Designing a minibinder against the LeuA allosteric domain

The target is a protein from a Chloroflexota bacterium that contains the allosteric (dimerisation) domain of 2-isopropylmalate synthase, LeuA. The site combines a helical surface, formed by segments near both ends of the target chain, with a neighboring patch of beta strands.

Target sequence: MYSSAVASFELLAGRSLDGYVAPLGLEYFLIVERRRPTEVDDETEMQAEAMVKVRVGETLSQTAADGNGPVSALDAAVRRALLESFPDLDRVHLVDYKVRIINPDGGADAAVRVLIESSDGVHLWRTVGASTDVVEASWLALQDAYEYWIMRWGGI

The binder is a 68-residue minibinder with five beta strands.

Starting sequence: QRLLVLKNFSMELDDGTLYVSSVRVSEDDDGDTEIIVSYTIVDDDGDSEDYTLRITFSKNGRMDVEEL

Every structure and outcome here is computed rather than measured. Each trial makes one or more swaps in the binder and is compared with the baseline, meaning the best design so far.

1. D14Y replaces a binder loop aspartate that touches target Leu115 and hydrogen bonds through its backbone to target Arg100. With D14Y applied, binding is predicted to be enhanced, and this design becomes the baseline. Tyr14 keeps the hydrogen bond and lies against target Lys98, Val99, Arg100, Arg113, Val114 and Leu115, while binder Leu13 loses touch with target Ala5. The large ring probably helps by covering strand surface that aspartate cannot reach. Although lysine and arginine are charged, their long side chains offer a good resting place for an aromatic ring.

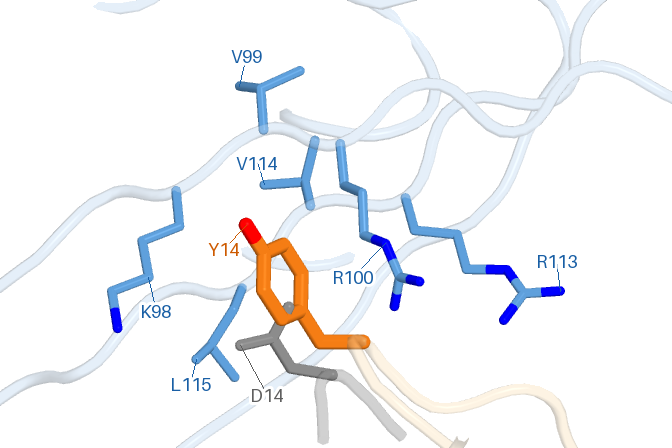
D14Y, with the old side chain in gray, the new one in orange, and target Lys98, Val99, Arg100, Arg113, Val114 and Leu115 in blue. Here and below, any dashes link polar atoms that lie close in one sampled model; the text follows the consensus of the predictions, so the two can differ.

2. L18M+D43L changes binder Leu18, which meets target Phe9 from strand 2, and binder Asp43, which meets target Met1 from strand 3. Relative to the baseline, the pair is predicted to bind worse, and it is dropped. Met18 still reaches Phe9, but Leu43 finds no lasting partner. Binder Leu6 gains contact with target Phe9, and binder Tyr14 loses target Arg113. The cost could come from removing the aspartate or from placing a more flexible side chain at position 18.

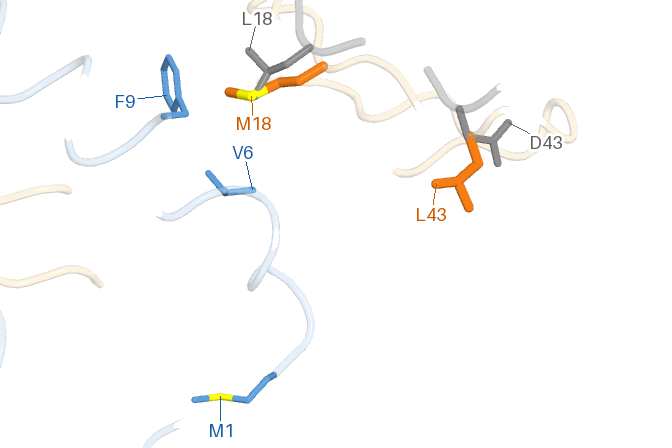
L18M+D43L with target Met1, Val6 and Phe9.

3. Y39F+Y51F removes the hydroxyls from two binder tyrosines, Tyr39 on strand 3 against target Phe9 and Tyr51 on strand 4 against target Ser3. The variant's modelled affinity seems about the same as the baseline's, so the tyrosines stay. Phe39 maintains the Phe9 contact, and Phe51 shifts to target Tyr2. Neither hydroxyl appears to contribute much.

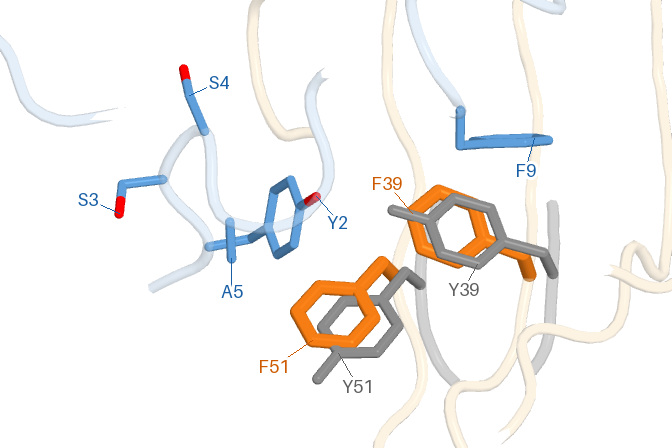
Y39F+Y51F with target Tyr2, Ser3, Ser4, Ala5 and Phe9.

4. M63V alters binder Met63 on strand 5, which touches target Glu10, Leu11, Met151 and Arg152 and forms backbone hydrogen bonds to the last two. The predicted effect is that binding gets much weaker, and methionine is retained. Val63 keeps both hydrogen bonds but no longer reaches Glu10 or Leu11. Binder Ile55 also loses target Glu10 and binder Phe57 loses target Met151, although binder Arg2 picks up target Ser16. Because the backbone bonds survive, the side chain is the likely cause: short, branched valine seems unable to fill the space between the target's helices as methionine does.

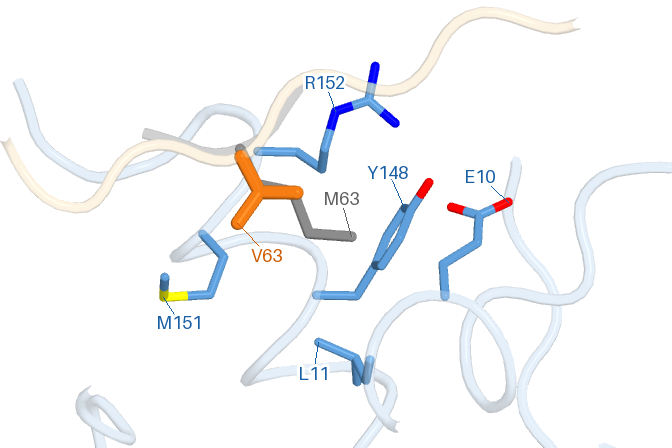
M63V with target Glu10, Leu11, Tyr148, Met151 and Arg152.

5. Y39W+D43V changes two residues on binder strand 3, Tyr39 beside target Phe9 and Asp43 beside target Met1. For this variant, the computed affinity declines, and the baseline stands. Trp39 still meets Phe9 without gaining a partner, while Val43 makes no stable contact. Two losing variants now share a hydrophobic replacement for Asp43, which suggests that aspartate suits this spot. Each carries a second swap, however, and the bulk of tryptophan may also matter here.

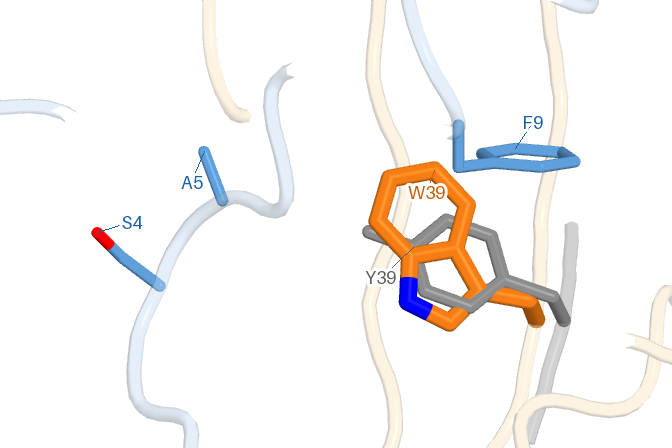
Y39W with target Ser4, Ala5 and Phe9.

6. I55P+F57D acts on binder strand 4, where Ile55 touches target Glu10 and Phe57 nestles among target Gly14, Leu17, Tyr20 and Met151. The affinity prediction is a steep decline from the baseline, and both swaps are discarded. Pro55 moves to target Ala13 and Gly14. Asp57 keeps only Leu17 of its former partners and hydrogen bonds to the backbone of target Gly19, while contacts rearrange elsewhere across the interface. Either swap could be costly, since proline lacks the backbone NH used in strand pairing and aspartate brings a charge into a largely nonpolar pocket.

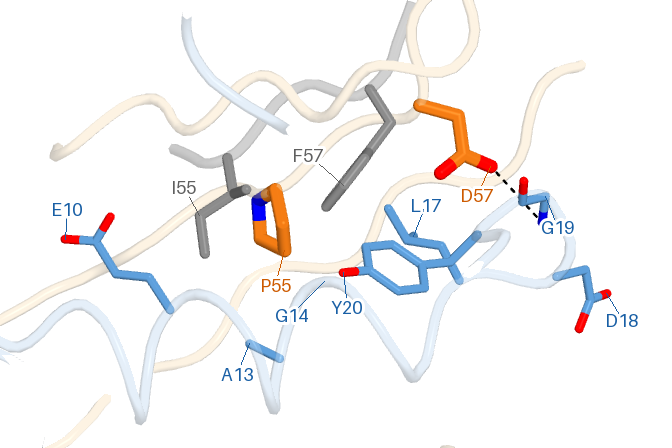
I55P+F57D with target Glu10, Ala13, Gly14, Leu17, Asp18, Gly19 and Tyr20.

7. L53K+I55L replaces two hydrophobic residues on binder strand 4, both resting against target Glu10. With these swaps applied, binding is expected to be enhanced, and they join D14Y in the new baseline. Lys53 forms a salt bridge with Glu10, and Leu55 stays against the same glutamate. Binder Met63 also gains target Tyr148, and the backbone of binder Gln1 hydrogen bonds to target Asp18. Giving an acidic residue a positive partner is a plausible explanation, although the lysine's share cannot be separated from the leucine's.

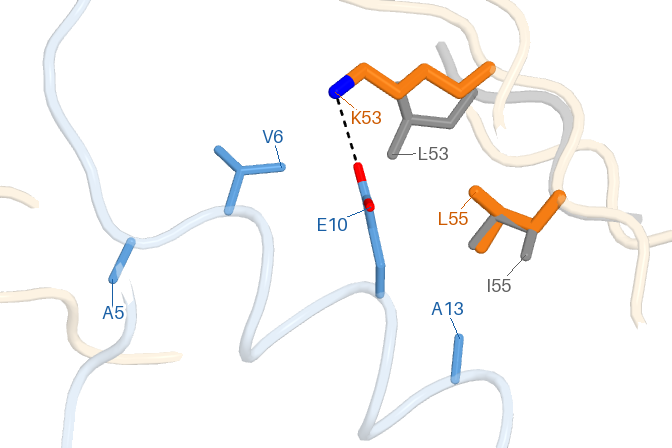
L53K+I55L with target Ala5, Val6, Glu10 and Ala13.

8. E12Q neutralizes binder Glu12 on strand 1, which forms a salt bridge with target Arg113. Relative to the baseline, E12Q is predicted to bind about the same, and it is not adopted. Gln12 still lies along Arg113 without the charge pairing. The bond from binder Gln1 to target Asp18 disappears, as does a contact between binder Leu13 and target Ser4. This salt bridge seems to add little, perhaps because water competes for both charges.

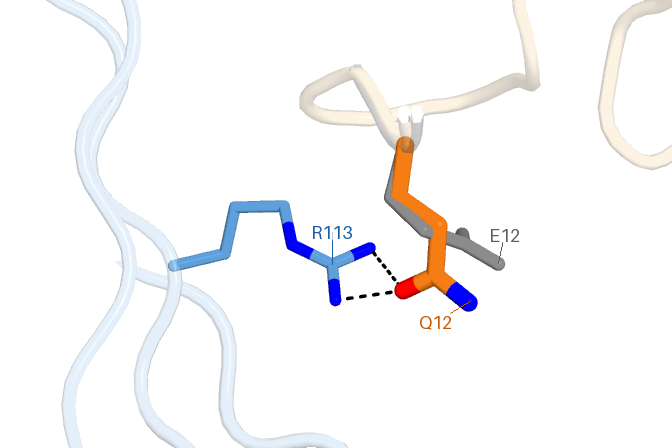
E12Q with target Arg113.

9. M11Y+D47N changes binder Met11, which touches target Ser8 and Phe9 from strand 1, and binder Asp47 on strand 4, which has no persistent target contact. The variant's computed affinity appears to match the baseline's, and neither swap is kept. Tyr11 extends its reach to target Leu12 and Val128, Asn47 remains uninvolved, and binder Tyr14 adds a hydrogen bond to the backbone of target Val99. The contacts do not explain why this wider footprint brings no gain.

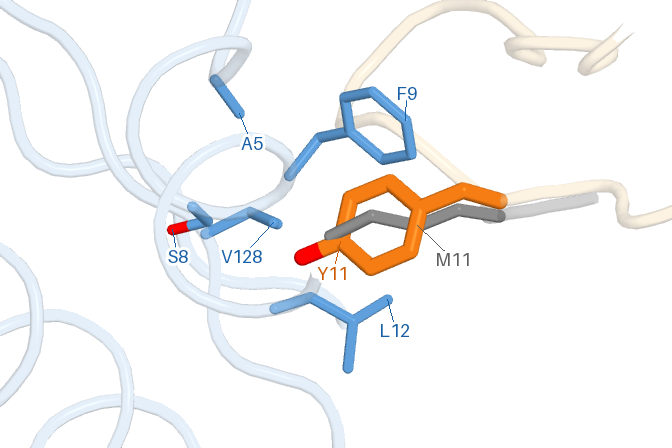
M11Y with target Ala5, Ser8, Phe9, Leu12 and Val128.

10. D47N now comes alone, removing a negative charge from a strand 4 position with no regular partner on the target. The expected effect is that binding gets neither stronger nor weaker, so the baseline is unchanged. Asn47 makes no lasting contact either. Binder Arg2 gains target Ser16, and binder Met63 loses its hydrogen bond to target Arg152. With D47N neutral by itself, it is unlikely to be hiding a benefit of M11Y in the previous trial.

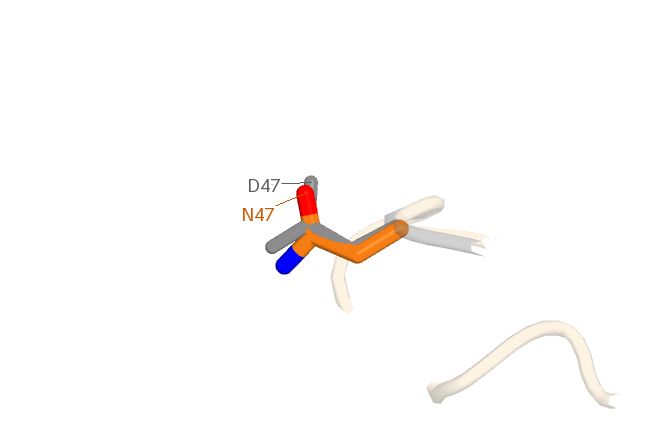
D47N, with no target residue near enough to be drawn.

11. E12Q+Y51F alters binder Glu12, the salt bridge partner of target Arg113, and binder Tyr51, which in this baseline only grazes target Met1. For this variant, the predicted affinity holds steady, and the pair is set aside. Gln12 now hydrogen bonds to Arg113, and Phe51 just brushes target Ser3. As in earlier trials, neither the charge at position 12 nor the hydroxyl at position 51 appears necessary.

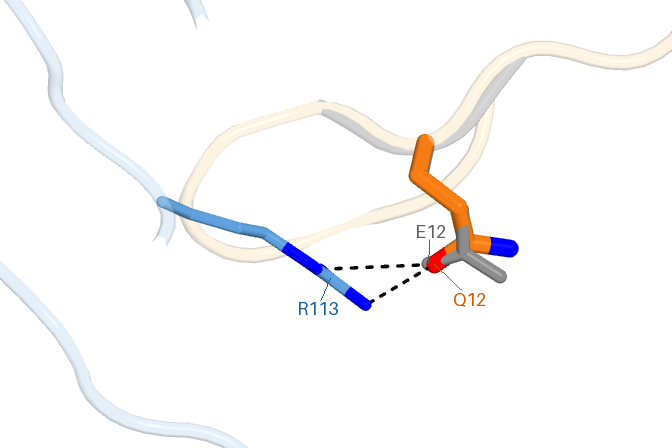
E12Q beside target Arg113.

12. I36L moves the side-chain branch of binder Ile36, a strand 3 residue with no sustained target contact. The affinity prediction shows no real departure from the baseline, and isoleucine stays. Leu36 does not engage the target either. Side chains alternate between the faces of a strand, and binder Ile35 and Val37 both face the target, so position 36 probably points away.

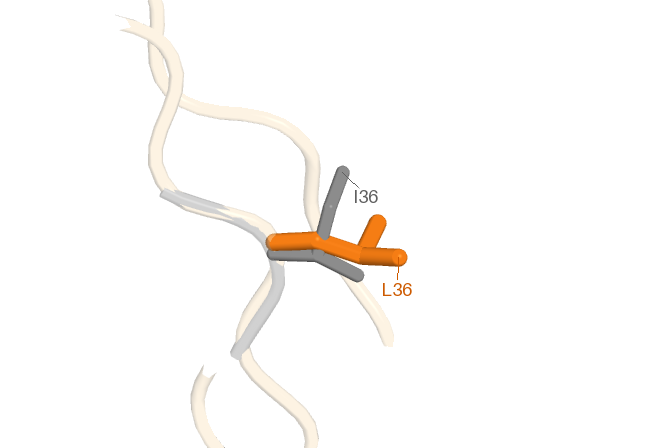
I36L, with no target residue close enough to show.

13. E12Q+T33D again changes the binder glutamate paired with target Arg113, along with binder Thr33, which touches target Leu17 from strand 3. With both applied, modelled binding is maintained, and neither is carried forward. Gln12 stays against Arg113 and Asp33 against Leu17, while binder Arg2 gains target Ser16. That a charge is tolerated beside a leucine suggests that position 33 sits at the rim, where it can remain in water.

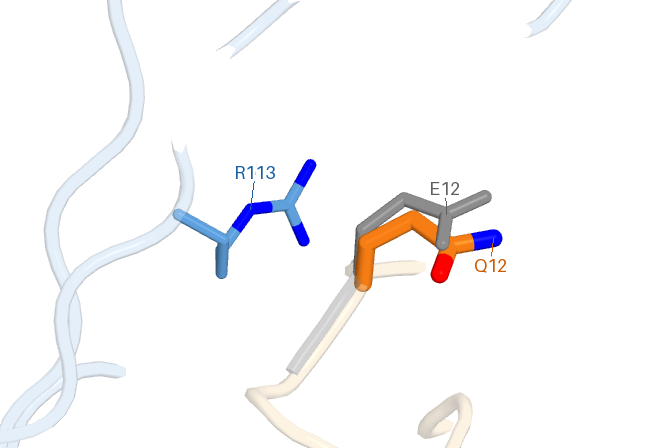
E12Q next to target Arg113.

14. M11Y+D44E revisits binder Met11, next to target Ser8 and Phe9, and lengthens binder Asp44, a loop residue in a salt bridge with target Arg100. Relative to the baseline, the pair is expected to bind about equally well, and it is not kept. Glu44 preserves the salt bridge, and Tyr11 again adds target Leu12 and Val128. Among other shifts, the binder's own Phe9 loses contact with target Phe9. The loop apparently accommodates either acid, and the added reach of tyrosine again yields no evident benefit.

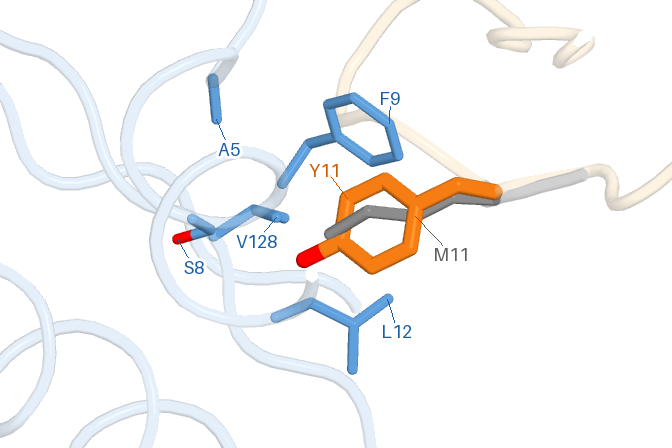
M11Y among target Ala5, Ser8, Phe9, Leu12 and Val128.

15. L6M+L55P replaces binder Leu6, in a loop against target Ala13, and binder Leu55, on strand 4 against target Glu10. The variant's predicted affinity is far lower than the baseline's, so both leucines stay. Met6 keeps the Ala13 contact, but Pro55 has no stable hold on the target. Binder Phe57 loses target Met151, and binder Gln1 loses target Asp18. Proline is the likelier cause, since both variants containing it at position 55 fare very poorly and it could distort the strand that positions Phe57. Neither trial tests it alone.

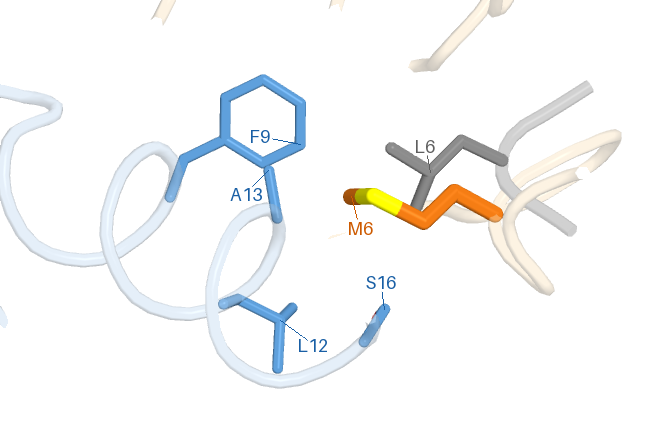
L6M with target Phe9, Leu12, Ala13 and Ser16.

16. R62L+V65L acts on binder strand 5, where Arg62 hydrogen bonds to the backbone of target Gly155 and Val65 touches target Glu10 and Arg152. The computed effect is that binding gets much weaker, and the pair is dropped. Leu62 touches Gly155, but its side chain cannot form the hydrogen bond, and Leu65 retains only Glu10. Binder Phe57 also loses target Tyr20 and Met151. One or both swaps may unseat this edge of the sheet from the target's C-terminal region.

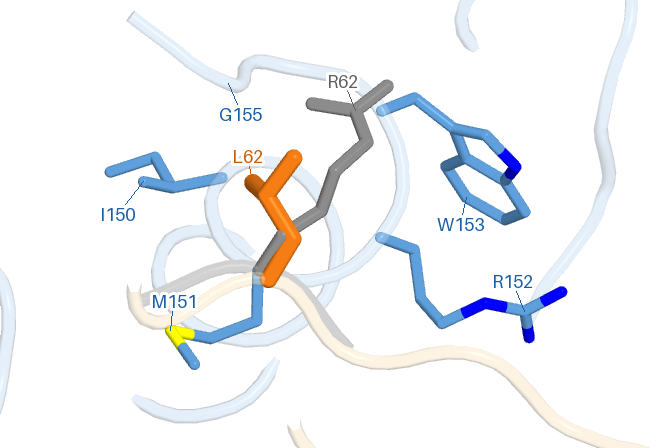
R62L with target Ile150, Met151, Arg152, Trp153 and Gly155.

17. T33S trims a methyl group from binder Thr33, on strand 3 beside target Leu17. For this variant, the modelled affinity holds steady, and threonine remains. Ser33 still touches Leu17. A few contacts elsewhere drop out, including the hydrogen bond from binder Met63 to target Arg152. With serine and aspartate both tolerated, position 33 seems to demand little of its side chain.

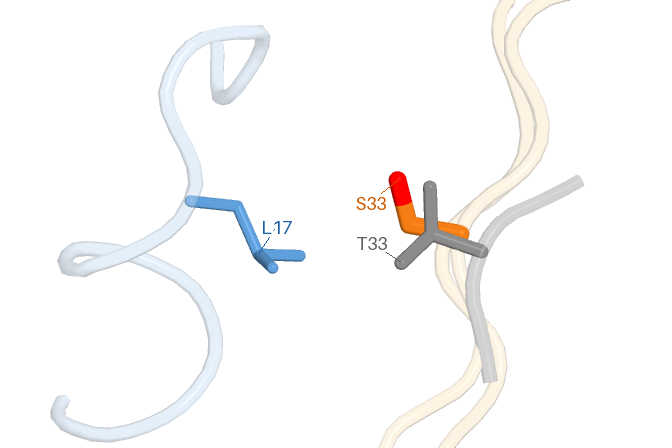
T33S with target Leu17.

18. L6Y puts an aromatic ring in place of binder Leu6, the loop residue against target Ala13. The affinity prediction is essentially unchanged from the baseline, and the swap is not adopted. Tyr6 makes no consistent target contact, so the leucine's touch on Ala13 appears dispensable. The bond from binder Gln1 to target Asp18 vanishes too, as in several other neutral trials, which suggests that it also counts for little.

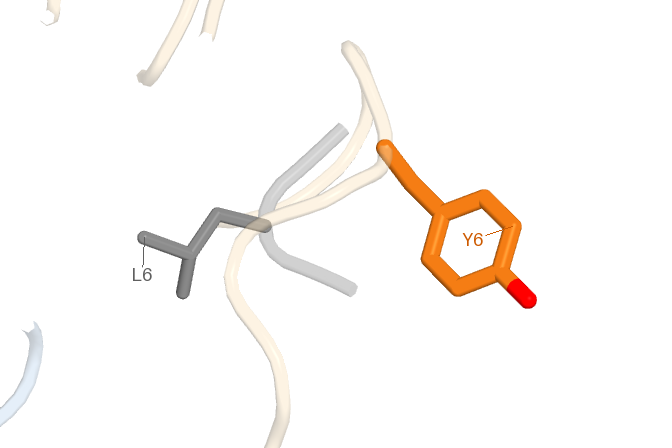
L6Y, with the old binder laid onto the new pose and no target residue near enough to be drawn.

The best design overall comes from trial 7 and carries D14Y+L53K+I55L. It is predicted to bind far better than the starting design, and its interface is modelled with confidence.

Final sequence: QRLLVLKNFSMELYDGTLYVSSVRVSEDDDGDTEIIVSYTIVDDDGDSEDYTKRLTFSKNGRMDVEEL

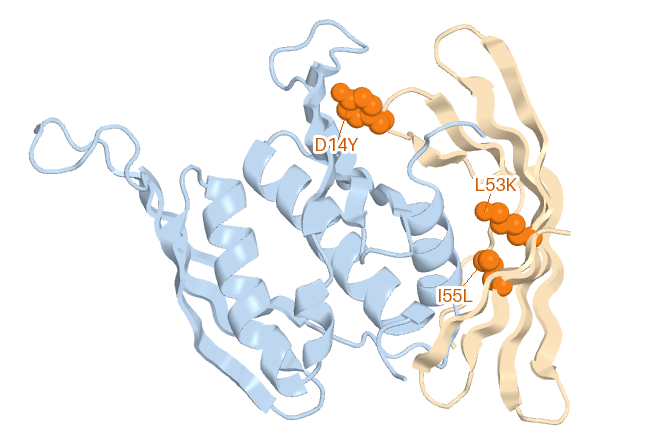
The whole final complex, with the target in pale blue, the binder in pale orange and the side chains of D14Y+L53K+I55L as orange spheres.

The predictions favor a binder that covers both the target's strands and its helices. On the strands, they favor tyrosine at binder position 14, spread over the patch around target Arg100 and Leu115. At target Glu10, they favor the combination of a positive lysine at binder position 53 and leucine at 55. Near target Met151, they favor a long, flexible methionine at binder position 63, and paired swaps suggest keeping the binder's aromatic Phe57, hydrogen-bonding Arg62 and compact Val65. Binder positions 9, 11, 18, 20, 37 and 39 surround target Phe9 with hydrophobic or aromatic side chains, and no variant altering that cluster improves predicted binding.

The predictions disfavor valine at binder position 63. On the evidence of paired swaps, they also disfavor proline at 55, aspartate at 57 and a hydrophobic replacement for Asp43. Binder positions 11, 12, 33, 36, 44, 47 and 51 tolerate the swaps tried, as does position 6 with tyrosine. Every large predicted loss removes the contact between binder position 57 and target Met151, so the packing around that pair looks the most important to preserve.